# Designing an antibody Fv against a Polaribacter MerR family regulator

The target is a MerR family transcriptional regulator from Polaribacter.

Target sequence: MEYNIIASPLANSTYLQNIDYLEMHWSEKEVINFITKVSDIIIILKLSPETFKKWEKDKTIHKVEVLKQITLYYQIATKDVELLLFFNNLQDPNKLNEFLQ

Starting Fv, with the heavy chain (HC) and light chain (LC) each numbered sequentially: VH: QVKLVESGGGVVQPGRSLRLSCEASGFTFSDYDMHWVRQAPGKGLEWVAVIRYRGGTKYYADSVKGRFTISRDNSKNTVFMQMDSLRAEDTAVYYCHRRDLYYDDGDLYWGQGTLVTVSS VL: DIQMTQSPSTLSASVGDRVTITCRASQFLFLGLAWYQQKPGKAPKLLIYKNTNLKSGVPSRFSGSGSETHFTLTISSLQPDDVATYYCQELNFPFTTFGQGTKVEIK

Computed backbone of the complex, before any changes:
């Protein structure tokens, strides 16, 4: 069974915000690496979305490290995987709760 | 009304240089990424370069990397492309192209294009 | 590195026929896909943005469908004015790429 991948508006905006962050503080190589790893993760999610760990605070949410500094949070539904946000791990961790609550 | 006007095209010999300009109006220029897209005669659209609105980060297609330089002057609402070491395969109409940051309302605009011909 | 595969490369149909053009992306398109019509000597004209949204002023016989990596442009009833080349554009950040184009002709 292949799942449909749906990106929330927050996932879209945080994807772009993290590209901005990587451009400003890292390099073009890190931007391309981020984009490539997101694509690789999505291939896995389409077929085996339960591969990655559950989030401790809400076991209905899964997480996967894209880069050391950036984690993807997502949920699994009947036919869909919903990408929730790309969290910059250097931010205040309390902001993660605000976004996902 | 969004308007993009390219200039600086012409006929040049291989190995020479040209500088393209695109003057923009009708929007807050500094809020947008600006792209160059080219089309060789009878061929499809080929993305060439982008300069990011924030920070001025630049990306290039492999076919032009090291030879072309995109730049912008936000005070003049203008994006430029310096094209060095021109080759016959660079012959194309060059379009200035504006992309919406979030693509919310169909804000994908094109100029009329400027022709660059590279021939002996 | 995103590859956009557009098909067919050339399409010949009769006036009134339903025409379908497809694009496939090698990666998930977070920012979606746009469709363009281009006539000789003109800049591309936007038809569809965000996969399915019809640009103002574009005839309603044009429609877009699809999501993720598989997208279609449909012309419900081909008209002589629709003779053109059509391109898909992906907007995966920070750069963009185009499909190879589909030339639509009347039989």

All structures and effects on binding described here are computed predictions, not measurements.

## The HC loops and neighboring LC contacts

What does HC R52G do in CDR-H2?

Prediction: The design ranks far lower than the start. HC Arg52 forms salt bridges with target Asp20 and Glu23, and with glycine the Fv cannot be placed reliably. This acidic stretch of helix appears to need a positive partner.

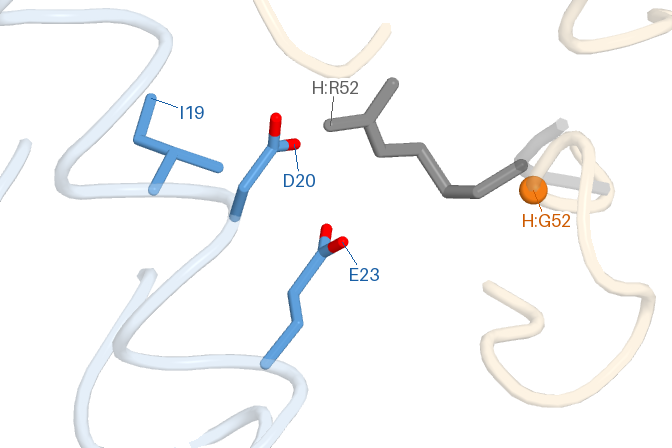
HC R52G is laid onto the earlier pose, with the old side chain in gray, the new residue in orange and target Ile19, Asp20 and Glu23 in blue. In every panel, a dashed line is a polar contact in that particular model; the text counts only contacts that most of the models share.

How does HC Y102N fare together with LC F30E?

Prediction: The pair is strongly disfavored by the calculation. HC Tyr102 rests on target Leu16, while LC Phe30 sits among target Ala7, Tyr15, Val38, Ile42, Leu83 and Phe86. The variant has no dependable pose. Burying a charge in that hydrophobic pocket is probably costly, though either substitution could contribute.

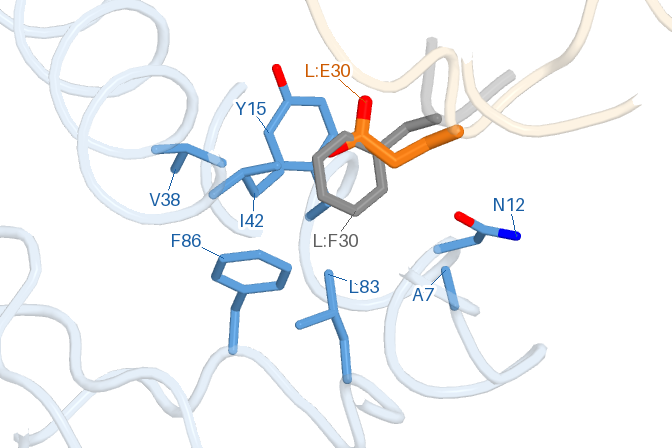
LC F30E is shown among target Ala7, Tyr15, Val38, Ile42, Leu83 and Phe86.

What is the effect of HC K58H in CDR-H2?

Prediction: The ranking hardly moves, and the start remains the running best. Lysine and histidine both only graze target Glu28, so little seems to depend on this charge.

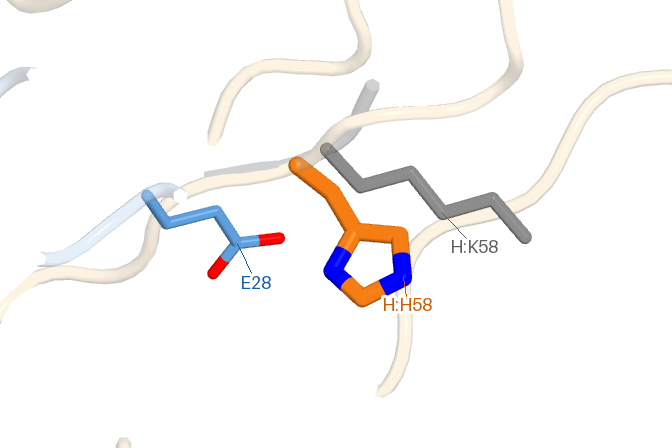
HC K58H is shown beside target Glu28.

What happens when HC Y59F is combined with LC F93P?

Prediction: The design comes out about level and is not kept. Without its hydroxyl, HC residue 59 still lies against target Glu28 but loses its hydrogen bond to target Glu23. HC Thr57 picks up that bond, perhaps compensating. In CDR-L3, the proline retains target Leu16 and gives up Ile19.

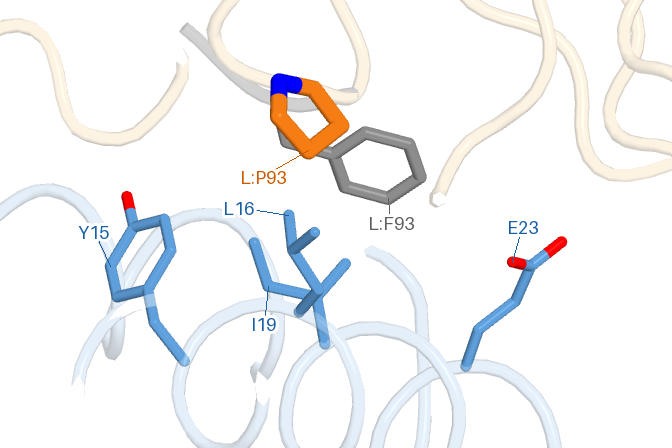
LC F93P is shown with target Tyr15, Leu16, Ile19 and Glu23.

How do HC Y53H, L101P and D107N fare as a set?

Prediction: Predicted affinity is higher, and this design becomes the running best. HC residue 53 trades a hydrogen bond to target Asp20 for a glancing contact, and LC Gln27 leaves target Ser39. In CDR-H3, Pro101 brushes target Leu16 where leucine had no stable contact, and residue 107 stays off the interface. These contacts do not explain the gain, although proline may stiffen the loop.

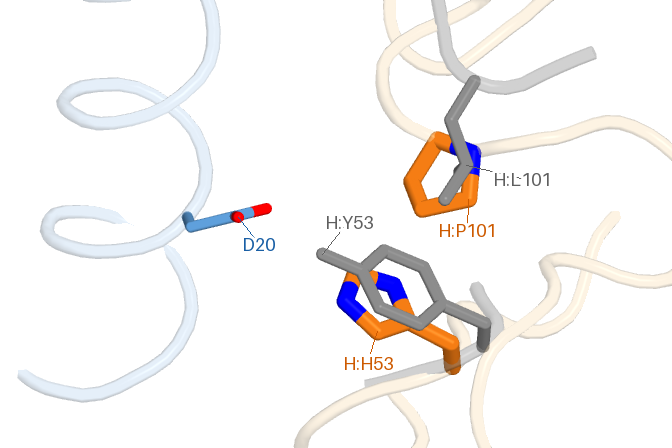
HC Y53H and L101P are shown with target Asp20.

## The LC loops and the edge of CDR-H2

What comes of LC F28Y with LC F93L?

Prediction: Predicted affinity is essentially unchanged, so the running best stands. In CDR-L1, tyrosine covers target Ile5 and Ile42 as phenylalanine does. LC Leu93 keeps target Leu16 but loses Ile19, again suggesting some latitude at that position.

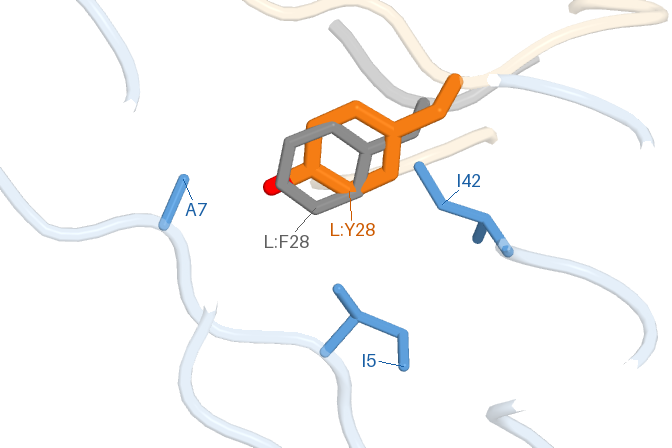
LC F28Y is shown near target Ile5, Ala7 and Ile42.

Where does a design with LC F30M and F93V rank?

Prediction: It ranks higher, and both substitutions carry forward. LC Met30 keeps target Tyr15, Leu83 and Phe86, exchanging Ala7 and Asn12 for Ala11, while LC Val93 holds target Leu16 and Ile19. New hydrogen bonds join the LC Phe28 backbone to target Ser39 and LC Asn92 to target Tyr15, and LC Gln27 returns to Ser39. Together, the slimmer hydrophobic side chains may let the loops settle closer.

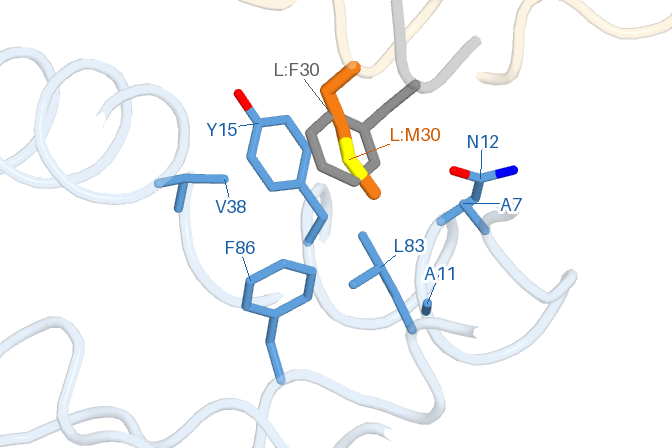
LC F30M is shown among target Ala7, Ala11, Asn12, Tyr15, Leu83 and Phe86.

What does HC R54D do in CDR-H2?

Prediction: It comes out behind the running best. HC Arg54 forms a salt bridge with target Asp20, whereas aspartate sits near target Glu23, where like charges probably repel. LC Val93 also loses its contact with target Ile19.

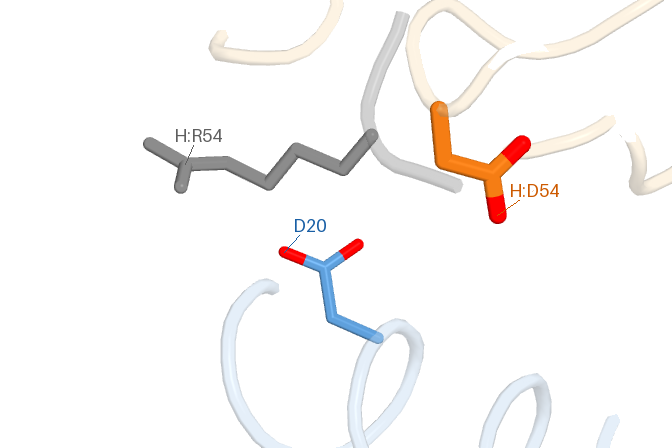
HC R54D is shown beside target Asp20.

How does LC N92Q in CDR-L3 compare?

Prediction: The calculation favors it, making it the running best. Glutamine preserves the hydrogen bond to target Tyr15 and also reaches target Ile35. The extra methylene seems to add packing without sacrificing the polar contact.

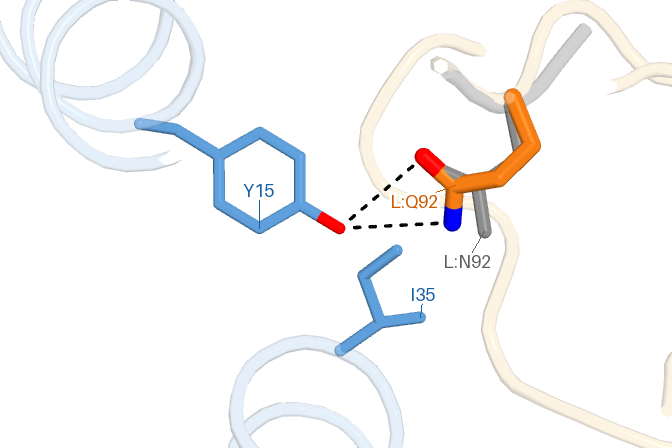
LC N92Q is shown with target Tyr15 and Ile35.

What follows from LC K50R together with LC P94K?

Prediction: Predicted affinity is much lower. LC residue 50, in CDR-L2, loses a faint contact with target Asn12, and LC residue 94 shifts from target Val31 to Ile32. The HC Arg54 salt bridge and the LC Phe28 backbone hydrogen bond also vanish. Replacing a rigid proline with a long, charged side chain may unsettle the whole fit, but neither substitution is tested alone.

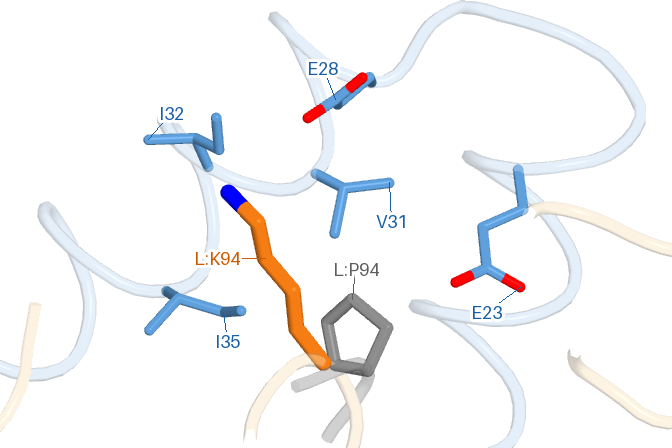
LC P94K is shown near target Glu28, Val31, Ile32 and Ile35.

## CDR-H3 and its surroundings

What do HC Y32S and Y103S do together?

Prediction: The design comes out ahead and is the new running best. Neither position, in CDR-H1 and CDR-H3 respectively, holds a stable target contact before or after, so the effect looks indirect. HC His53 now hydrogen bonds to target Asp20, HC Tyr102 leans on that same residue, and LC Met30 reaches target Ala7, while some LC contacts with target Ser39 and Lys46 fade. Removing bulky rings may give the loops room to adjust.

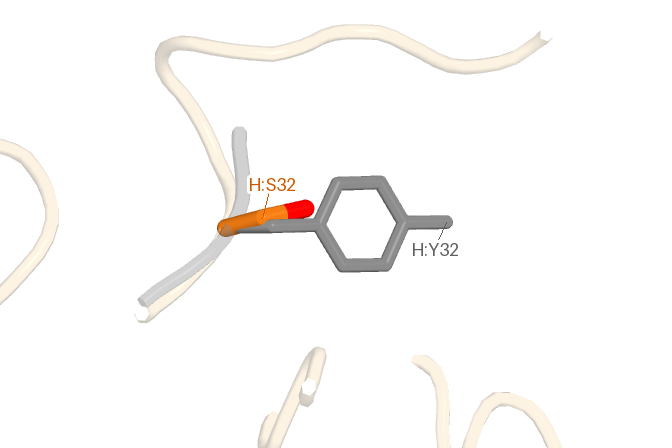
HC Y32S is shown with no target residue near enough to draw.

How does HC P101L fare with LC V93I?

Prediction: This design ranks lower. LC Ile93 meets target Leu16 and Ile19 just as valine does, but HC Leu101 only skims Leu16 where proline sits against it. HC Tyr102 loses its hydrogen bonds to the target backbone at Leu16 and Gln17, and HC His53 its bond to target Asp20. That fits a loop-shaping role for proline without isolating it.

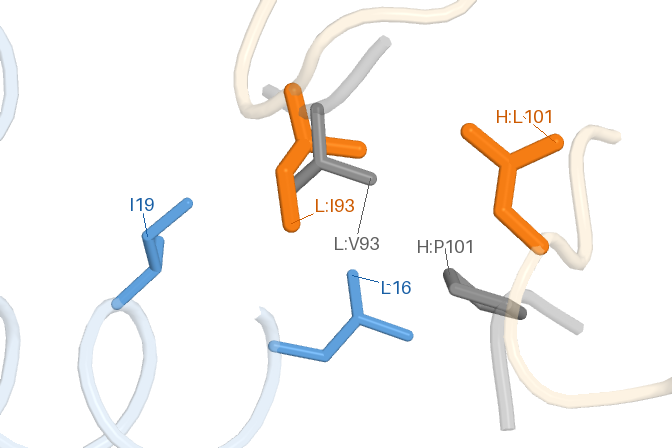
LC V93I and HC P101L are shown with target Leu16 and Ile19.

What is the result of HC Y102N plus LC F28N?

Prediction: The calculation disfavors the pair. HC Tyr102 lies along target Leu16, Gln17 and Asp20 and hydrogen bonds to each, whereas asparagine scarcely reaches Leu16. LC Asn28 keeps target Ile42 but loses Ile5, and LC Met30 slips from target Ala7 and Ala11. Small amides seem unable to cover the surfaces these rings do.

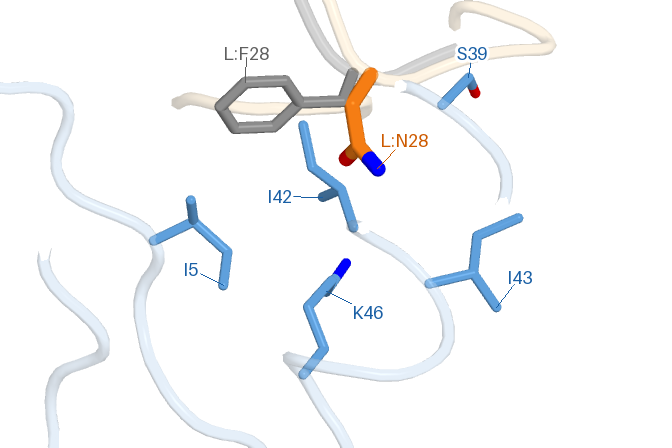
LC F28N is shown near target Ile5, Ser39, Ile42 and Lys46.

## The acidic patch and the hydrophobic surface

Where do HC Y59F, LC F28V and LC M30Y together place a design?

Prediction: It falls behind the running best. LC Tyr30 hydrogen bonds to target Tyr15 and meets Val38, but lacks methionine's contacts with target Ala7, Ala11, Leu83 and Phe86. LC Val28 loses target Ile5, and HC Thr57 again takes over the hydrogen bond to target Glu23. Since HC Y59F is tolerated in an earlier design, poorer LC packing is the likelier cause.

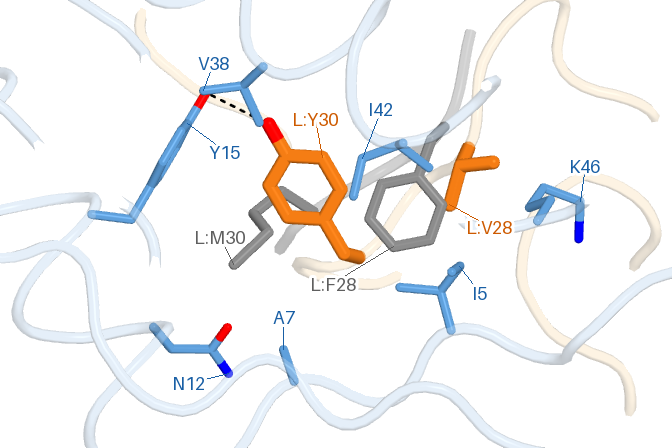
LC M30Y and F28V are shown with target Ile5, Ala7, Tyr15, Val38 and Ile42.

What happens with HC T57V and LC F28Y?

Prediction: The design ranks about the same and is not carried forward. HC Val57 rests against target Glu23 like the similarly shaped threonine. LC Tyr28 keeps target Ile5 and Ile42 and adds packing and a backbone hydrogen bond at target Ser39. Losses elsewhere, including the LC Met30 contact with target Ala7, may offset this.

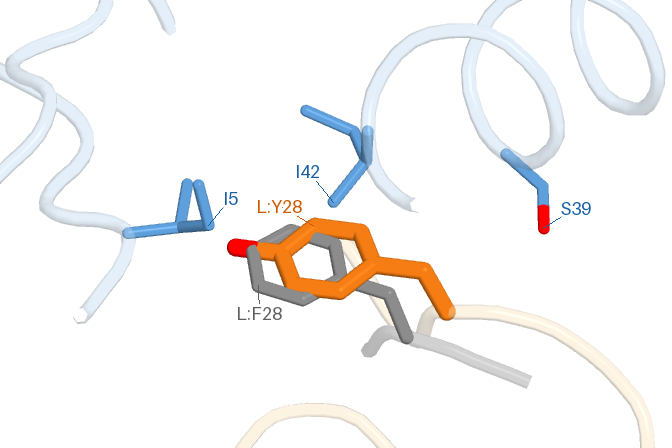
LC F28Y is shown beside target Ile5, Ser39 and Ile42.

How do HC H53Y, HC Y102N and LC M30L fare together?

Prediction: Predicted affinity is lower. HC Tyr53 maintains the hydrogen bond to target Asp20, but HC Asn102 gives up tyrosine's network along the helix. LC Leu30 retains only target Tyr15 and Phe86, perhaps because its branched side chain reaches less far than methionine. Either loss could explain the result.

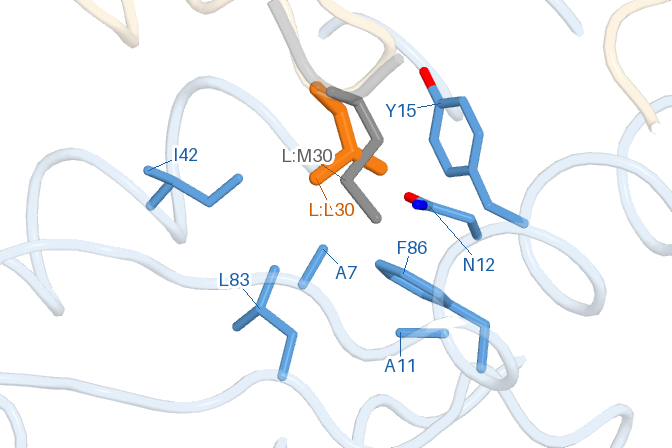
LC M30L is shown among target Ala7, Ala11, Tyr15, Leu83 and Phe86.

What does HC Y59E do alongside LC P94Q?

Prediction: The design comes out far behind. HC Tyr59 hydrogen bonds to target Glu23 and lies against Glu23 and Glu28, while glutamate puts a negative charge close to Glu28. LC Gln94 still meets target Val31, but LC Val93 loses target Leu16. Repulsion is a plausible cause, and removing the proline may add to it.

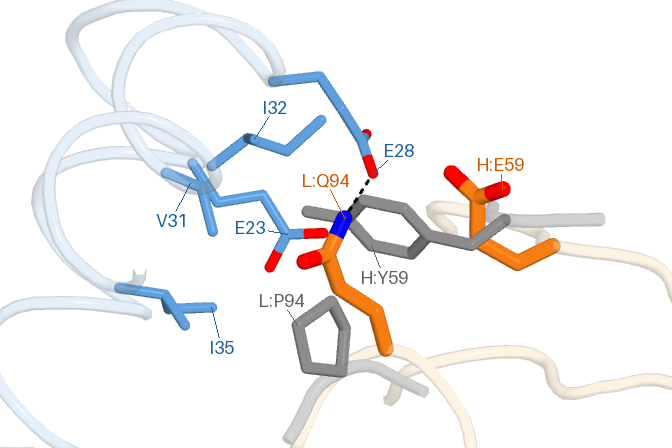
LC P94Q and HC Y59E are shown with target Glu23, Glu28, Val31, Ile32 and Ile35.

## The whole interface

The best design overall carries HC Y32S, Y53H, L101P, Y103S and D107N with LC F30M, N92Q and F93V. Its predicted affinity is far higher than that of the start, and its interface is modelled with confidence.

Final sequence: VH: QVKLVESGGGVVQPGRSLRLSCEASGFTFSDSDMHWVRQAPGKGLEWVAVIRHRGGTKYYADSVKGRFTISRDNSKNTVFMQMDSLRAEDTAVYYCHRRDPYSDDGNLYWGQGTLVTVSS VL: DIQMTQSPSTLSASVGDRVTITCRASQFLMLGLAWYQQKPGKAPKLLIYKNTNLKSGVPSRFSGSGSETHFTLTISSLQPDDVATYYCQELQVPFTTFGQGTKVEIK

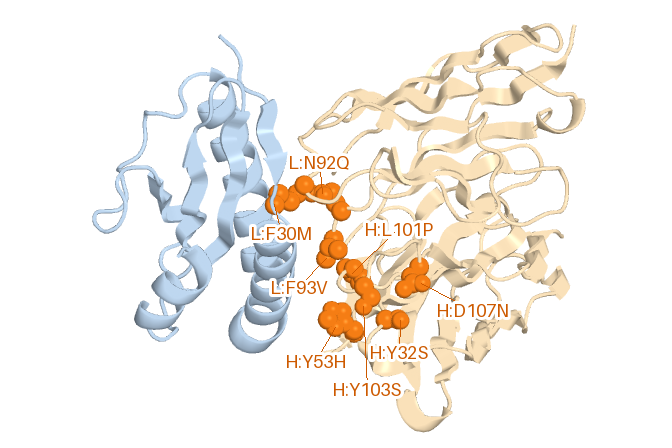
The final complex is shown with the target in pale blue, the binder in pale orange and the side chains that differ from the start as orange spheres.

Opposite target Asp20, Glu23 and Glu28, the predictions favor positive or neutral side chains: arginine at HC 52 above all, arginine over aspartate at HC 54, and an aromatic ring at HC 59. Along target Leu16 to Asp20, they favor HC Tyr102 next to Pro101, although the evidence for both comes from combined substitutions.

On the hydrophobic surface, the predictions favor an aromatic ring at LC 28 over target Ile5 and Ile42, and a flexible methionine at LC 30 against target Tyr15, Leu83 and Phe86. Methionine's gain comes jointly with valine at LC 93, a position that tolerates several nonpolar residues. Glutamine at LC 92 is favored on its own, and LC Pro94 suits target Val31.

The designs that fall behind suggest what to avoid: acidic residues facing the acidic patch, charged or polar groups in the pocket around LC 30, small replacements for HC Tyr102 or LC Phe28, and the loss of HC Arg52, HC Pro101 or LC Pro94.